# Swapping antibody side chains against a sulfur carrier protein

Our target was the molybdopterin synthase sulfur carrier subunit from Gammaproteobacteria: MIKVLFFAQVRELLGTDSLTLDPRGLTTVEAVRQQLIARGDRWALALEEGKLLAAVNQTLTSFDHPLVSGDEVAFFPPVTGG

We started from this antibody Fv, its heavy chain (HC) and light chain (LC) each numbered sequentially: VH: EVQLVQSGAEVKKPGASVKVSCKASGYTLTGVQIYWVRQAPGQGLEWIGEIYTDDNNTNFNEKFKSRATLTVDTSTSTAYLELSSLRSEDTAVYYCARVGKDVYWGQGTLVTVSS VL: DIQMTQSPSSLSASVGDRVTITCKASQNIRHLVAWFQQKPGKAPKGLIRSTNILLSGVPSRFSGSGSGTDFTLTISSLQPEDFATYYCQQDYPVPPTFGQGTKVEIK

Predicted starting complex, target first:
């Protein structure tokens, strides 16, 4: 299983702080983002590329970072003023 | 063609509970988002809550959070809304909807709450 | 919760008319507006999502526009099957809320 965490504005927009996904077909962080975006327009807005950072197992990563079962992916906005 | 078929009309007394079913035909309820919405007679639409069928995560309108339960049985492709502690103002048509790139609505279930 | 206020509450129009319905949100909801059509005794039918994206099978005479707090549904040439009540809905953030509806009646 892959655990996904949402922080700050991402969590607030989605109305949830976490979920768990079946790892089949989820080979990268980008694959996870694409699967979640397909849920609907609220998800597409919250996970909009260019305004989103990711971490795998508490280490900041690129969206190309590979995933394996048991990984934890976090999505959060950049820390910027206003 | 995707079709959502809901259970039949119900008449309940105040204080009782009701459980409305929403069965998908021609499509499974895996990996989708289900909304529950109601419409009181002569009134507009009111969102009750949502459930994601892949992880069973739910969000509710605070008005219903203490009284509503949403579940999905993926083996039967059926979603359920249970509403407890019914009051006369809960009289409405209750709809399920599958929401995504397209939207499919059930035919509605009239729930009448009267003494 | 975000209030969605529709204008007008009702209107009368003839076949072939251009019809415009507006929806105002009580705060910025970005582009997360959907529009629905409902005929008496029937379930709602989706028309538009994300302000201006037509759902499958929806005629091109329907269009949407707007951003932020002010949104518009337009029917370019009203047809007999378009007499119905129309609702806007915001989906930003939870809970989604609906406008009170606009009834479009035959003149």
């Amino acid at each position: 299983m892959i655990k996904v965490l949402f922080f700050a504005q991402v969590r607030e927009l989605l109305g949830t702080d976490s979920l768990t996904l079946d790892p089949r077909g989820l080979t990268t962080v980008e694959a996870v983002r694409q699967q979640l975006i397909a849920r609907g327009d609220r998800w597409a807005l919250a996970l909009e590329e260019g305004k989103l950072l990711a971490a795998v197992n508490q280490t900041l990563t690129s969206f190309d970072h590979p995933l394996v079962s048991g990984d934890e992916v976090a999505f959060f906005p950049p820390v910027t003023g206003g | 063609e995707v079709q959502l078929v809901q259970s039949g009309a119900e008449v309940k007394k105040p204080g009782a509970s009701v459980k409305v079913s929403c069965k998908a035909s021609g499509y499974t309820l895996t990996g989708v988002q289900i909304y529950w919405v109601r419409q009181a007679p002569g009134q507009g639409l009111e969102w009750i809550g949502e459930i994601y069928t892949d992880d069973n995560n739910t969000n509710f309108n605070e008005k219903f959070k203490s009284r509503a339960t949403l579940t999905v049985d993926t083996s039967t492709s059926t979603a359920y809304l249970e509403l407890s502690s019914l009051r006369s103002e809960d009289t409405a048509v209750y709809y399920c909807a599958r929401v995504g790139k397209d939207v499919y609505w059930g035919q509605g279930t009239l729930v009448t709450v009267s003494s | 919760d975000i209030q969605m206020t529709q204008s007008p509450s009702s209107l009368s129009a003839s076949v072939g008319d251009r019809v415009t319905i507006t929806c105002k949100a009580s705060q910025n909801i970005r582009h997360l507006v959907a529009w629905f059509q409902q005929k008496p005794g029937k379930a709602p039918k989706g028309l538009i999502r994300s302000t201006n994206i037509l759902l499958s099978g929806v005629p091109s005479r329907f269009s949407g526009s707007g951003s932020g707090t002010d949104f518009t549904l337009t029917i370019s040439s009203l047809q007999p099957e378009d007499f119905a009540t129309y609702y806007c809905q915001q989906d930003y953030p939870v809970p989604p809320t609906f406008g009170q509806g606009t009834k479009v009646e035959i003149k």

Every structure and binding effect here was computed rather than measured, and could be mistaken.

## LC R30W

Following LC R30W, the binder was predicted to bind about as strongly as before. Arginine had rested against target L45, and so did tryptophan. Elsewhere, HC Y35 lost its hydrogen bond to target R42, and LC Y92 came away from target L45. The starting design remained the reference, our best so far.

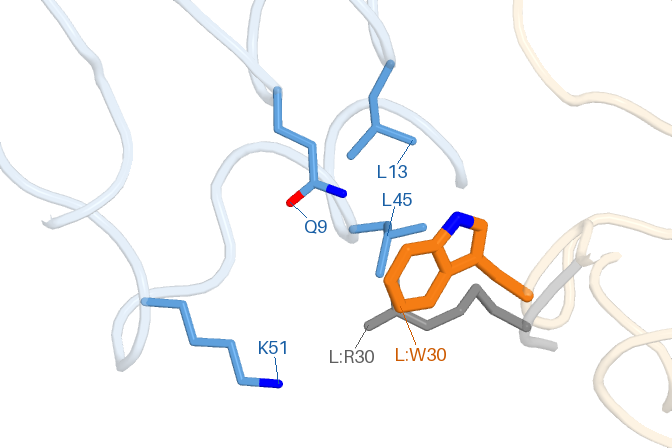
LC R30W beside target Q9, L13, L45 and K51, with the old side chain gray, the new one orange and the target's residues blue. The close-ups each come from a single predicted structure, whose polar contacts are dashed; only those that persist from model to model count as bonds in the text.

## HC Q33F + LC D91T

With HC Q33F + LC D91T, the prediction was for more avid binding. HC Q33 had only grazed the target, whereas phenylalanine lay against target R39 and W43. LC T91 gave up a salt bridge to target R42, and hydrogen bonds from HC Y35 and HC Y52 disappeared too. The new aromatic packing plausibly outweighed those losses, though the swaps were not tested apart. Both entered the reference.

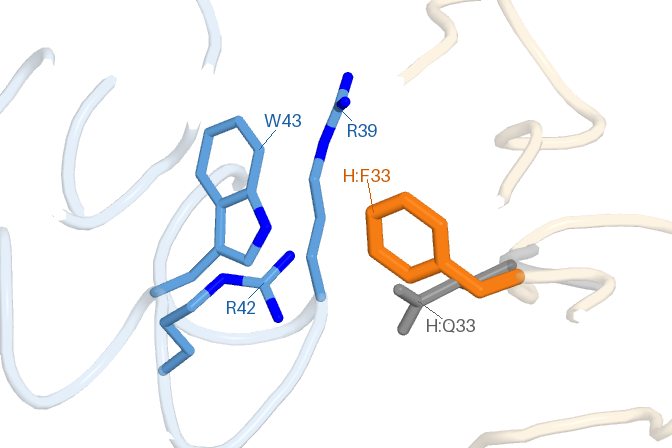
HC Q33F with target R39, R42 and W43.

## HC Y52L + LC R49K

With HC Y52L + LC R49K in place, the modelled binder appeared to fall far short of the reference. HC Y52 had leaned on target R39, and the framework residue LC R49 had formed a salt bridge with target D41. Although lysine kept the charge, the mutant could not be placed reliably, so we had no new contacts to interpret. We kept neither swap.

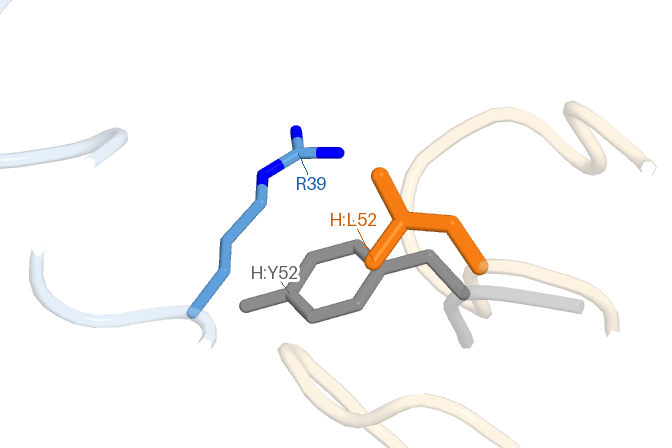
HC Y52L, laid onto the reference's pose, near target R39.

## HC N57L

When we introduced HC N57L, what we saw was tighter predicted binding. This CDR-H2 asparagine had hydrogen-bonded to target T16; leucine instead nestled against target T16 and W43. Covering nonpolar surface was probably worth more here than a hydrogen bond that water could also supply. This mutant became the reference.

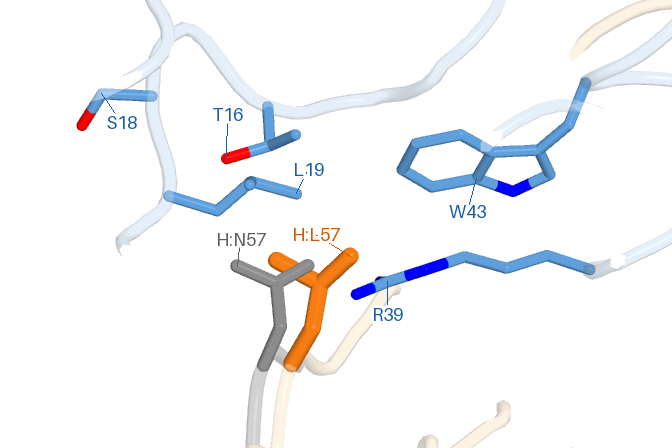
HC N57L among target T16, S18, L19, R39 and W43.

## HC Y52Q + LC R49Y

Here's the takeaway for HC Y52Q + LC R49Y: predicted binding deteriorated sharply. The swaps removed the ring beside target R39 and the positive charge facing target D41. No trustworthy arrangement of the complex emerged, and either loss could have been responsible. The reference stood.

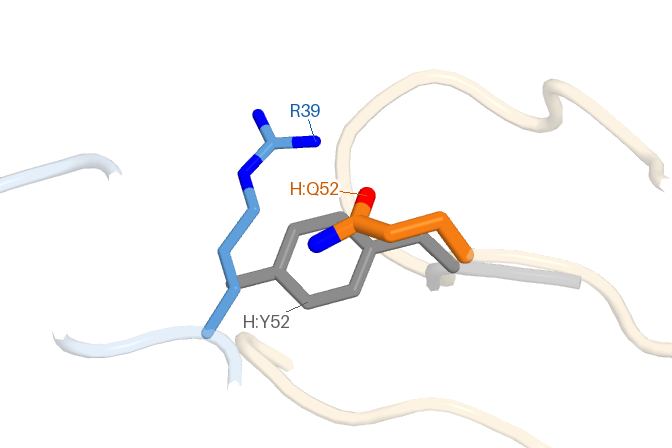
HC Y52Q, superimposed on the reference's pose, beside target R39.

## HC Y52D + LC L32N

Following HC Y52D + LC L32N, the binder was expected to bind far more weakly. LC L32, in CDR-L1, had touched target D41, R42 and L45. You might imagine an aspartate at HC 52 pairing with target R39, but the mutant's placement was too uncertain to tell. Making two packing residues small and polar may have cost too much, and we dropped both swaps.

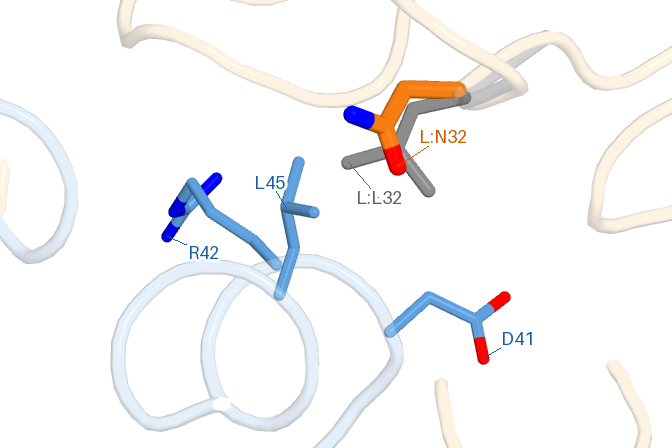
LC L32N, overlaid on the reference's pose, with target D41, R42 and L45.

## HC Y35E

With HC Y35E, the predictions suggested that the binder might well bind just as before. By now this CDR-H1 tyrosine only brushed target R42, and glutamate found no lasting partner despite its complementary charge. HC F33 gained contact with target R39, while HC N59 lost contact with target G15. We stayed with the reference.

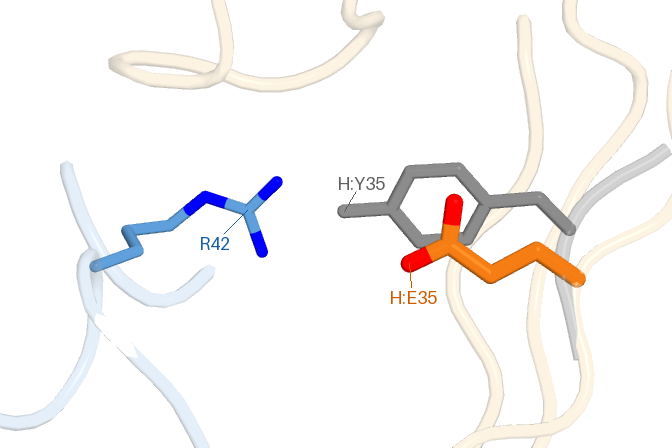
HC Y35E near target R42.

## LC S50K + LC T91D

With LC S50K + LC T91D in place, the modelled binder appeared to outbind the reference. In CDR-L2, lysine lay against target D41, replacing serine's hydrogen bond. In CDR-L3, the returning aspartate restored the salt bridge to target R42, which also gained a hydrogen bond from HC Y35 and packing from LC V94. Rebuilding that network probably helped, although the lysine could have contributed too. We carried both forward.

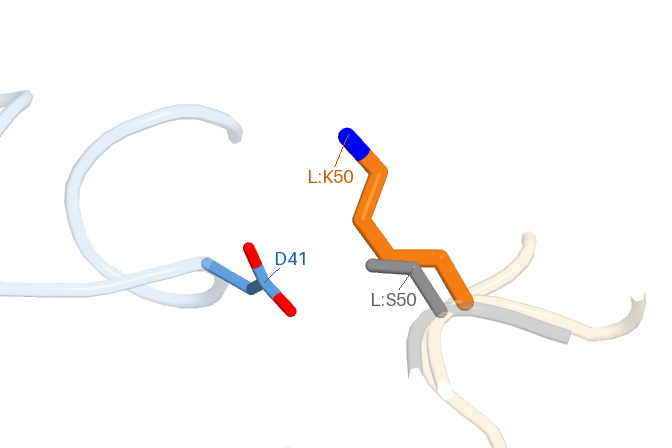
LC S50K next to target D41.

## HC E50W

When we introduced HC E50W, what we saw was much looser predicted binding. This CDR-H2 glutamate had formed the other salt bridge to target R42. Tryptophan scarcely reached target L14 and R42, and the HC Y35 hydrogen bond vanished. New hydrogen bonds from HC N59 and LC Y92 evidently did not compensate. As a lone swap, it argued strongly for an acid here, and we kept the glutamate.

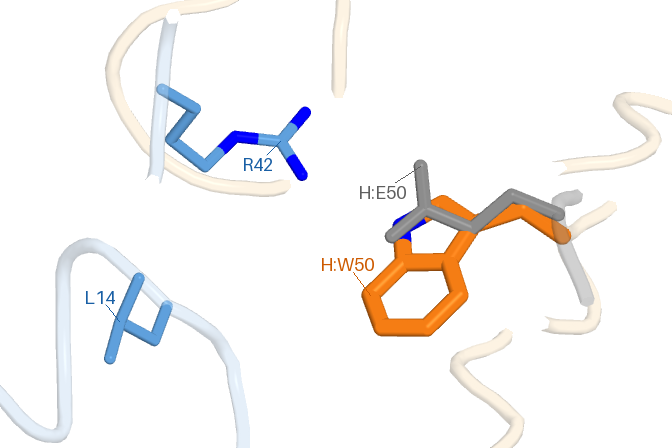
HC E50W with target L14 and R42.

## LC L32F + LC Y92L

The takeaway for LC L32F + LC Y92L was that computed binding deteriorated badly. Phenylalanine kept leucine's contacts with target D41 and L45 but lost R42. LC L92 still lay against target L13 and L45, and its backbone added a hydrogen bond to target R42. Such modest changes did not explain so large a drop. Neither swap was retained.

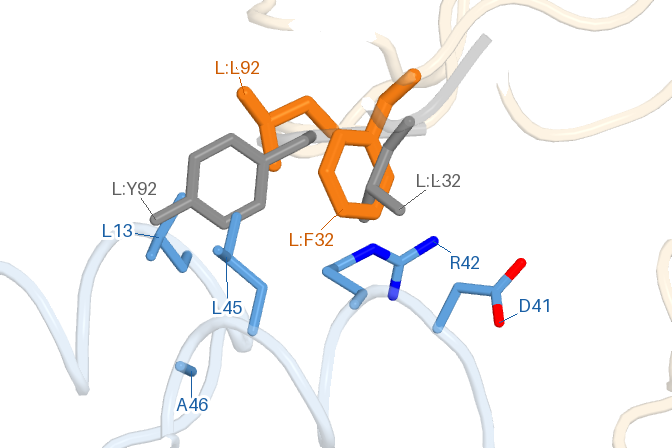
LC L32F + LC Y92L among target L13, D41, R42, L45 and A46.

## HC Y52S + LC Y92S

Following HC Y52S + LC Y92S, the binder was predicted to hold the target much more weakly. HC S52 no longer reached target R39, and LC S92 only skimmed target L13 and R42, where tyrosine had covered L13 and L45. HC N59 also let go of target L14 and G15. The serines were presumably too small to replace the rings, and the reference was unchanged.

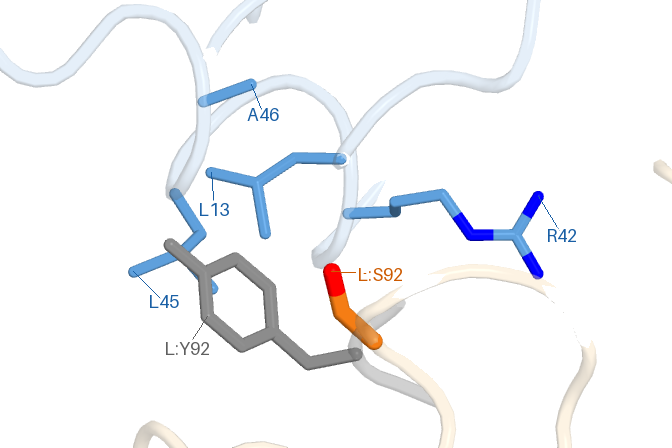
LC Y92S with target L13, R42, L45 and A46.

## HC Y35S + HC Y52M

With HC Y35S + HC Y52M, the expectation was less avid binding. Serine lost the hydrogen bond to target R42. Methionine preserved contact with target R39, although HC F33 slipped off that residue. This was a milder setback than the other HC Y52 mutants, perhaps because methionine could still pack, but the partner swaps differed. We retained both tyrosines.

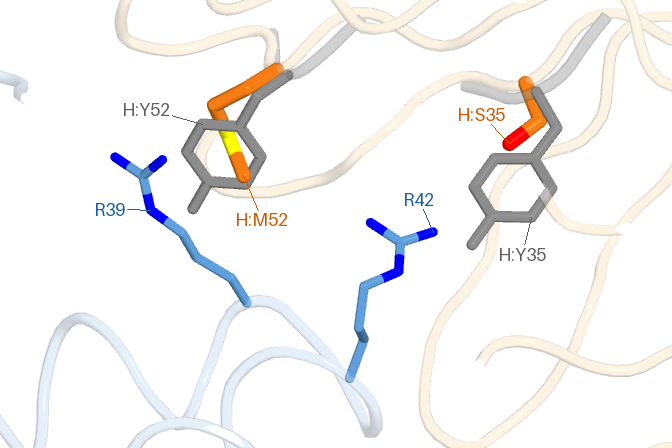
HC Y35S + HC Y52M beside target R39 and R42.

## HC L57N + LC K50S

With HC L57N + LC K50S in place, the modelled binder appeared to underperform the reference. Both positions reverted to their starting residues, recovering hydrogen bonds to target T16 and D41 at the expense of packing, including that on target W43. This agreed with the earlier gain from HC N57L, but left the lysine's own value unresolved. We discarded the reversions.

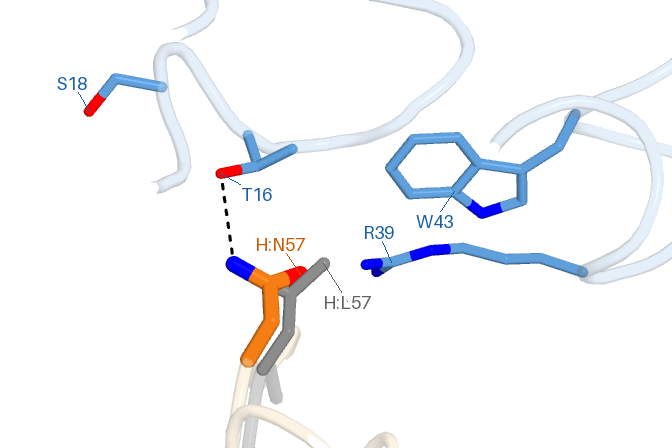
HC L57N with target T16, S18, R39 and W43.

## LC R49L + LC K50H

When we introduced LC R49L + LC K50H, we saw far looser computed binding. Leucine abandoned the salt bridge to target D41, while histidine both touched that aspartate and hydrogen-bonded to it. LC L32 also lost contact with target R42. Since histidine is mostly neutral, the likely problem was removing two positive charges beside an acid. The reference held.

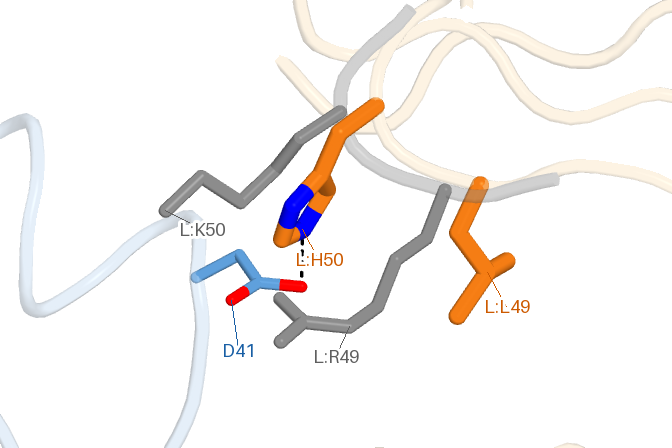
LC R49L + LC K50H near target D41.

## HC D55Q + HC L57V

Here's the takeaway for HC D55Q + HC L57V: predicted binding fell steeply. Glutamine exchanged the salt bridge with target R39 for hydrogen bonds to that arginine and the target T20 backbone. The shorter valine kept target T16 but missed W43. Lost charge and lost reach could each have hurt, and neither CDR-H2 swap went forward.

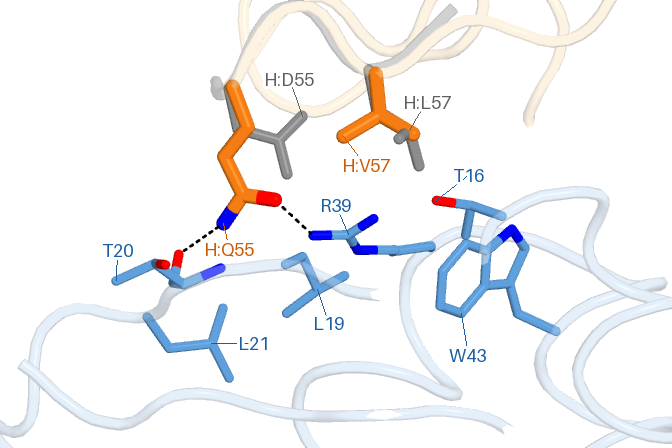
HC D55Q + HC L57V among target T16, L19, T20, L21, R39 and W43.

## HC N59I + LC P93K

Following HC N59I + LC P93K, the binder was predicted to bind more strongly. Isoleucine surrendered a hydrogen bond to the target L14 backbone but extended its packing from target G15 to T16. In CDR-L3, lysine settled against target E12 and L13, which proline had hardly met. Next door, LC V94 gained a backbone-to-backbone hydrogen bond with target L13 and contact with target L14, though LC L32 lost target R42. Removing proline may have let the loop fit more closely, but we could not divide the credit. Both swaps joined the reference.

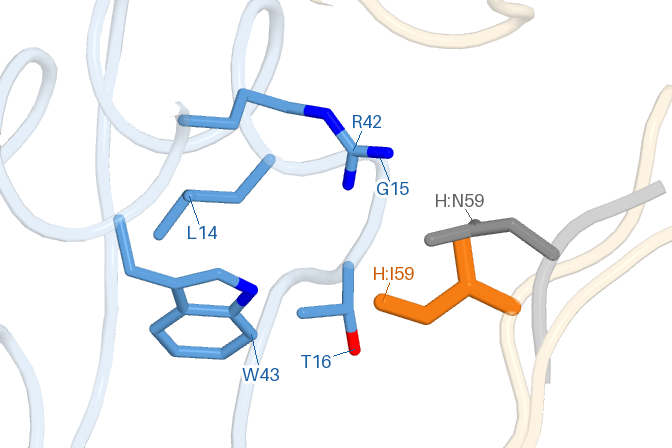
HC N59I with target L14, G15, T16, R42 and W43.

## LC K93P + LC P96L

With LC K93P + LC P96L, the predictions pointed to far less avid binding. The restored proline made only glancing contact with target E12 and L13, and LC V94 lost its backbone hydrogen bond. LC L96, like proline before it, hardly met target R42. HC Y35 also lost its bond to target R42, and HC I59 left target T16. That fitted the idea of proline restraining the loop, though the leucine might also have disturbed it. We kept the reference.

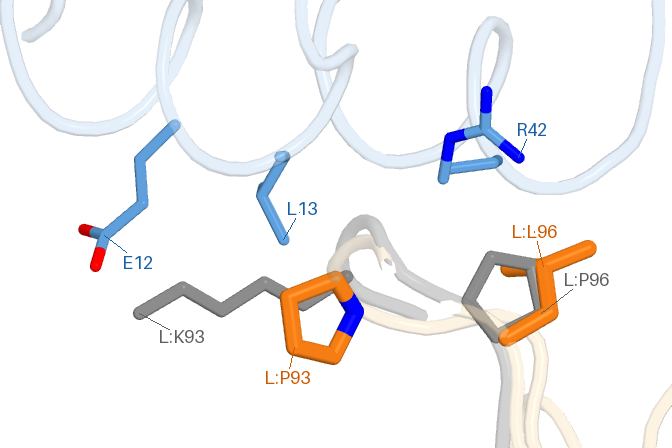
LC K93P + LC P96L beside target E12, L13 and R42.

## HC Q33F + HC N57L + HC N59I + LC S50K + LC P93K

The best design overall carried these five swaps, with LC D91 back as it began. It had a confidently modelled interface and was predicted to bind far better than the start.

Here was its sequence: VH: EVQLVQSGAEVKKPGASVKVSCKASGYTLTGVFIYWVRQAPGQGLEWIGEIYTDDNLTIFNEKFKSRATLTVDTSTSTAYLELSSLRSEDTAVYYCARVGKDVYWGQGTLVTVSS VL: DIQMTQSPSSLSASVGDRVTITCKASQNIRHLVAWFQQKPGKAPKGLIRKTNILLSGVPSRFSGSGSGTDFTLTISSLQPEDFATYYCQQDYKVPPTFGQGTKVEIK

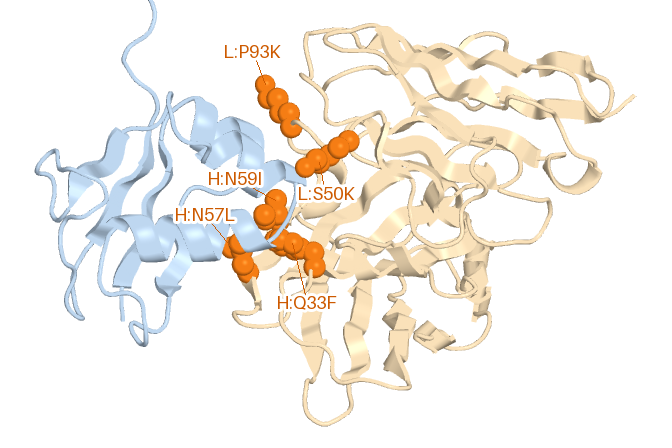
The whole final complex, with the target pale blue, the binder pale orange and the side chains that differ from the start as orange spheres.

So what did this target want? First, the predictions favored opposite charges for three residues in its helices: the acids HC E50 and LC D91 for target R42, supported by a hydrogen bond from HC Y35; HC D55 for target R39; and LC R49 for target D41, with LC K50 alongside. Of those charges, only HC E50 was tested alone.

Second, they favored substantial nonpolar side chains around those pairs. In the final complex, the rings of HC F33 and HC Y52 met target R39, with HC F33 also on target W43. HC L57 reached target L19 and W43, and HC I59 covered target G15 and T16. LC L32 and LC Y92 shared target L45, while LC K93 and LC V94 lay along the target from E12 to G15.

Finally, the predictions argued against neutralizing the salt bridges, shrinking the packing residues, returning proline to LC 93 or replacing HC Y52, although most of that evidence came from paired swaps. An extra hydrogen bond did not, in itself, make up for lost charge or fit.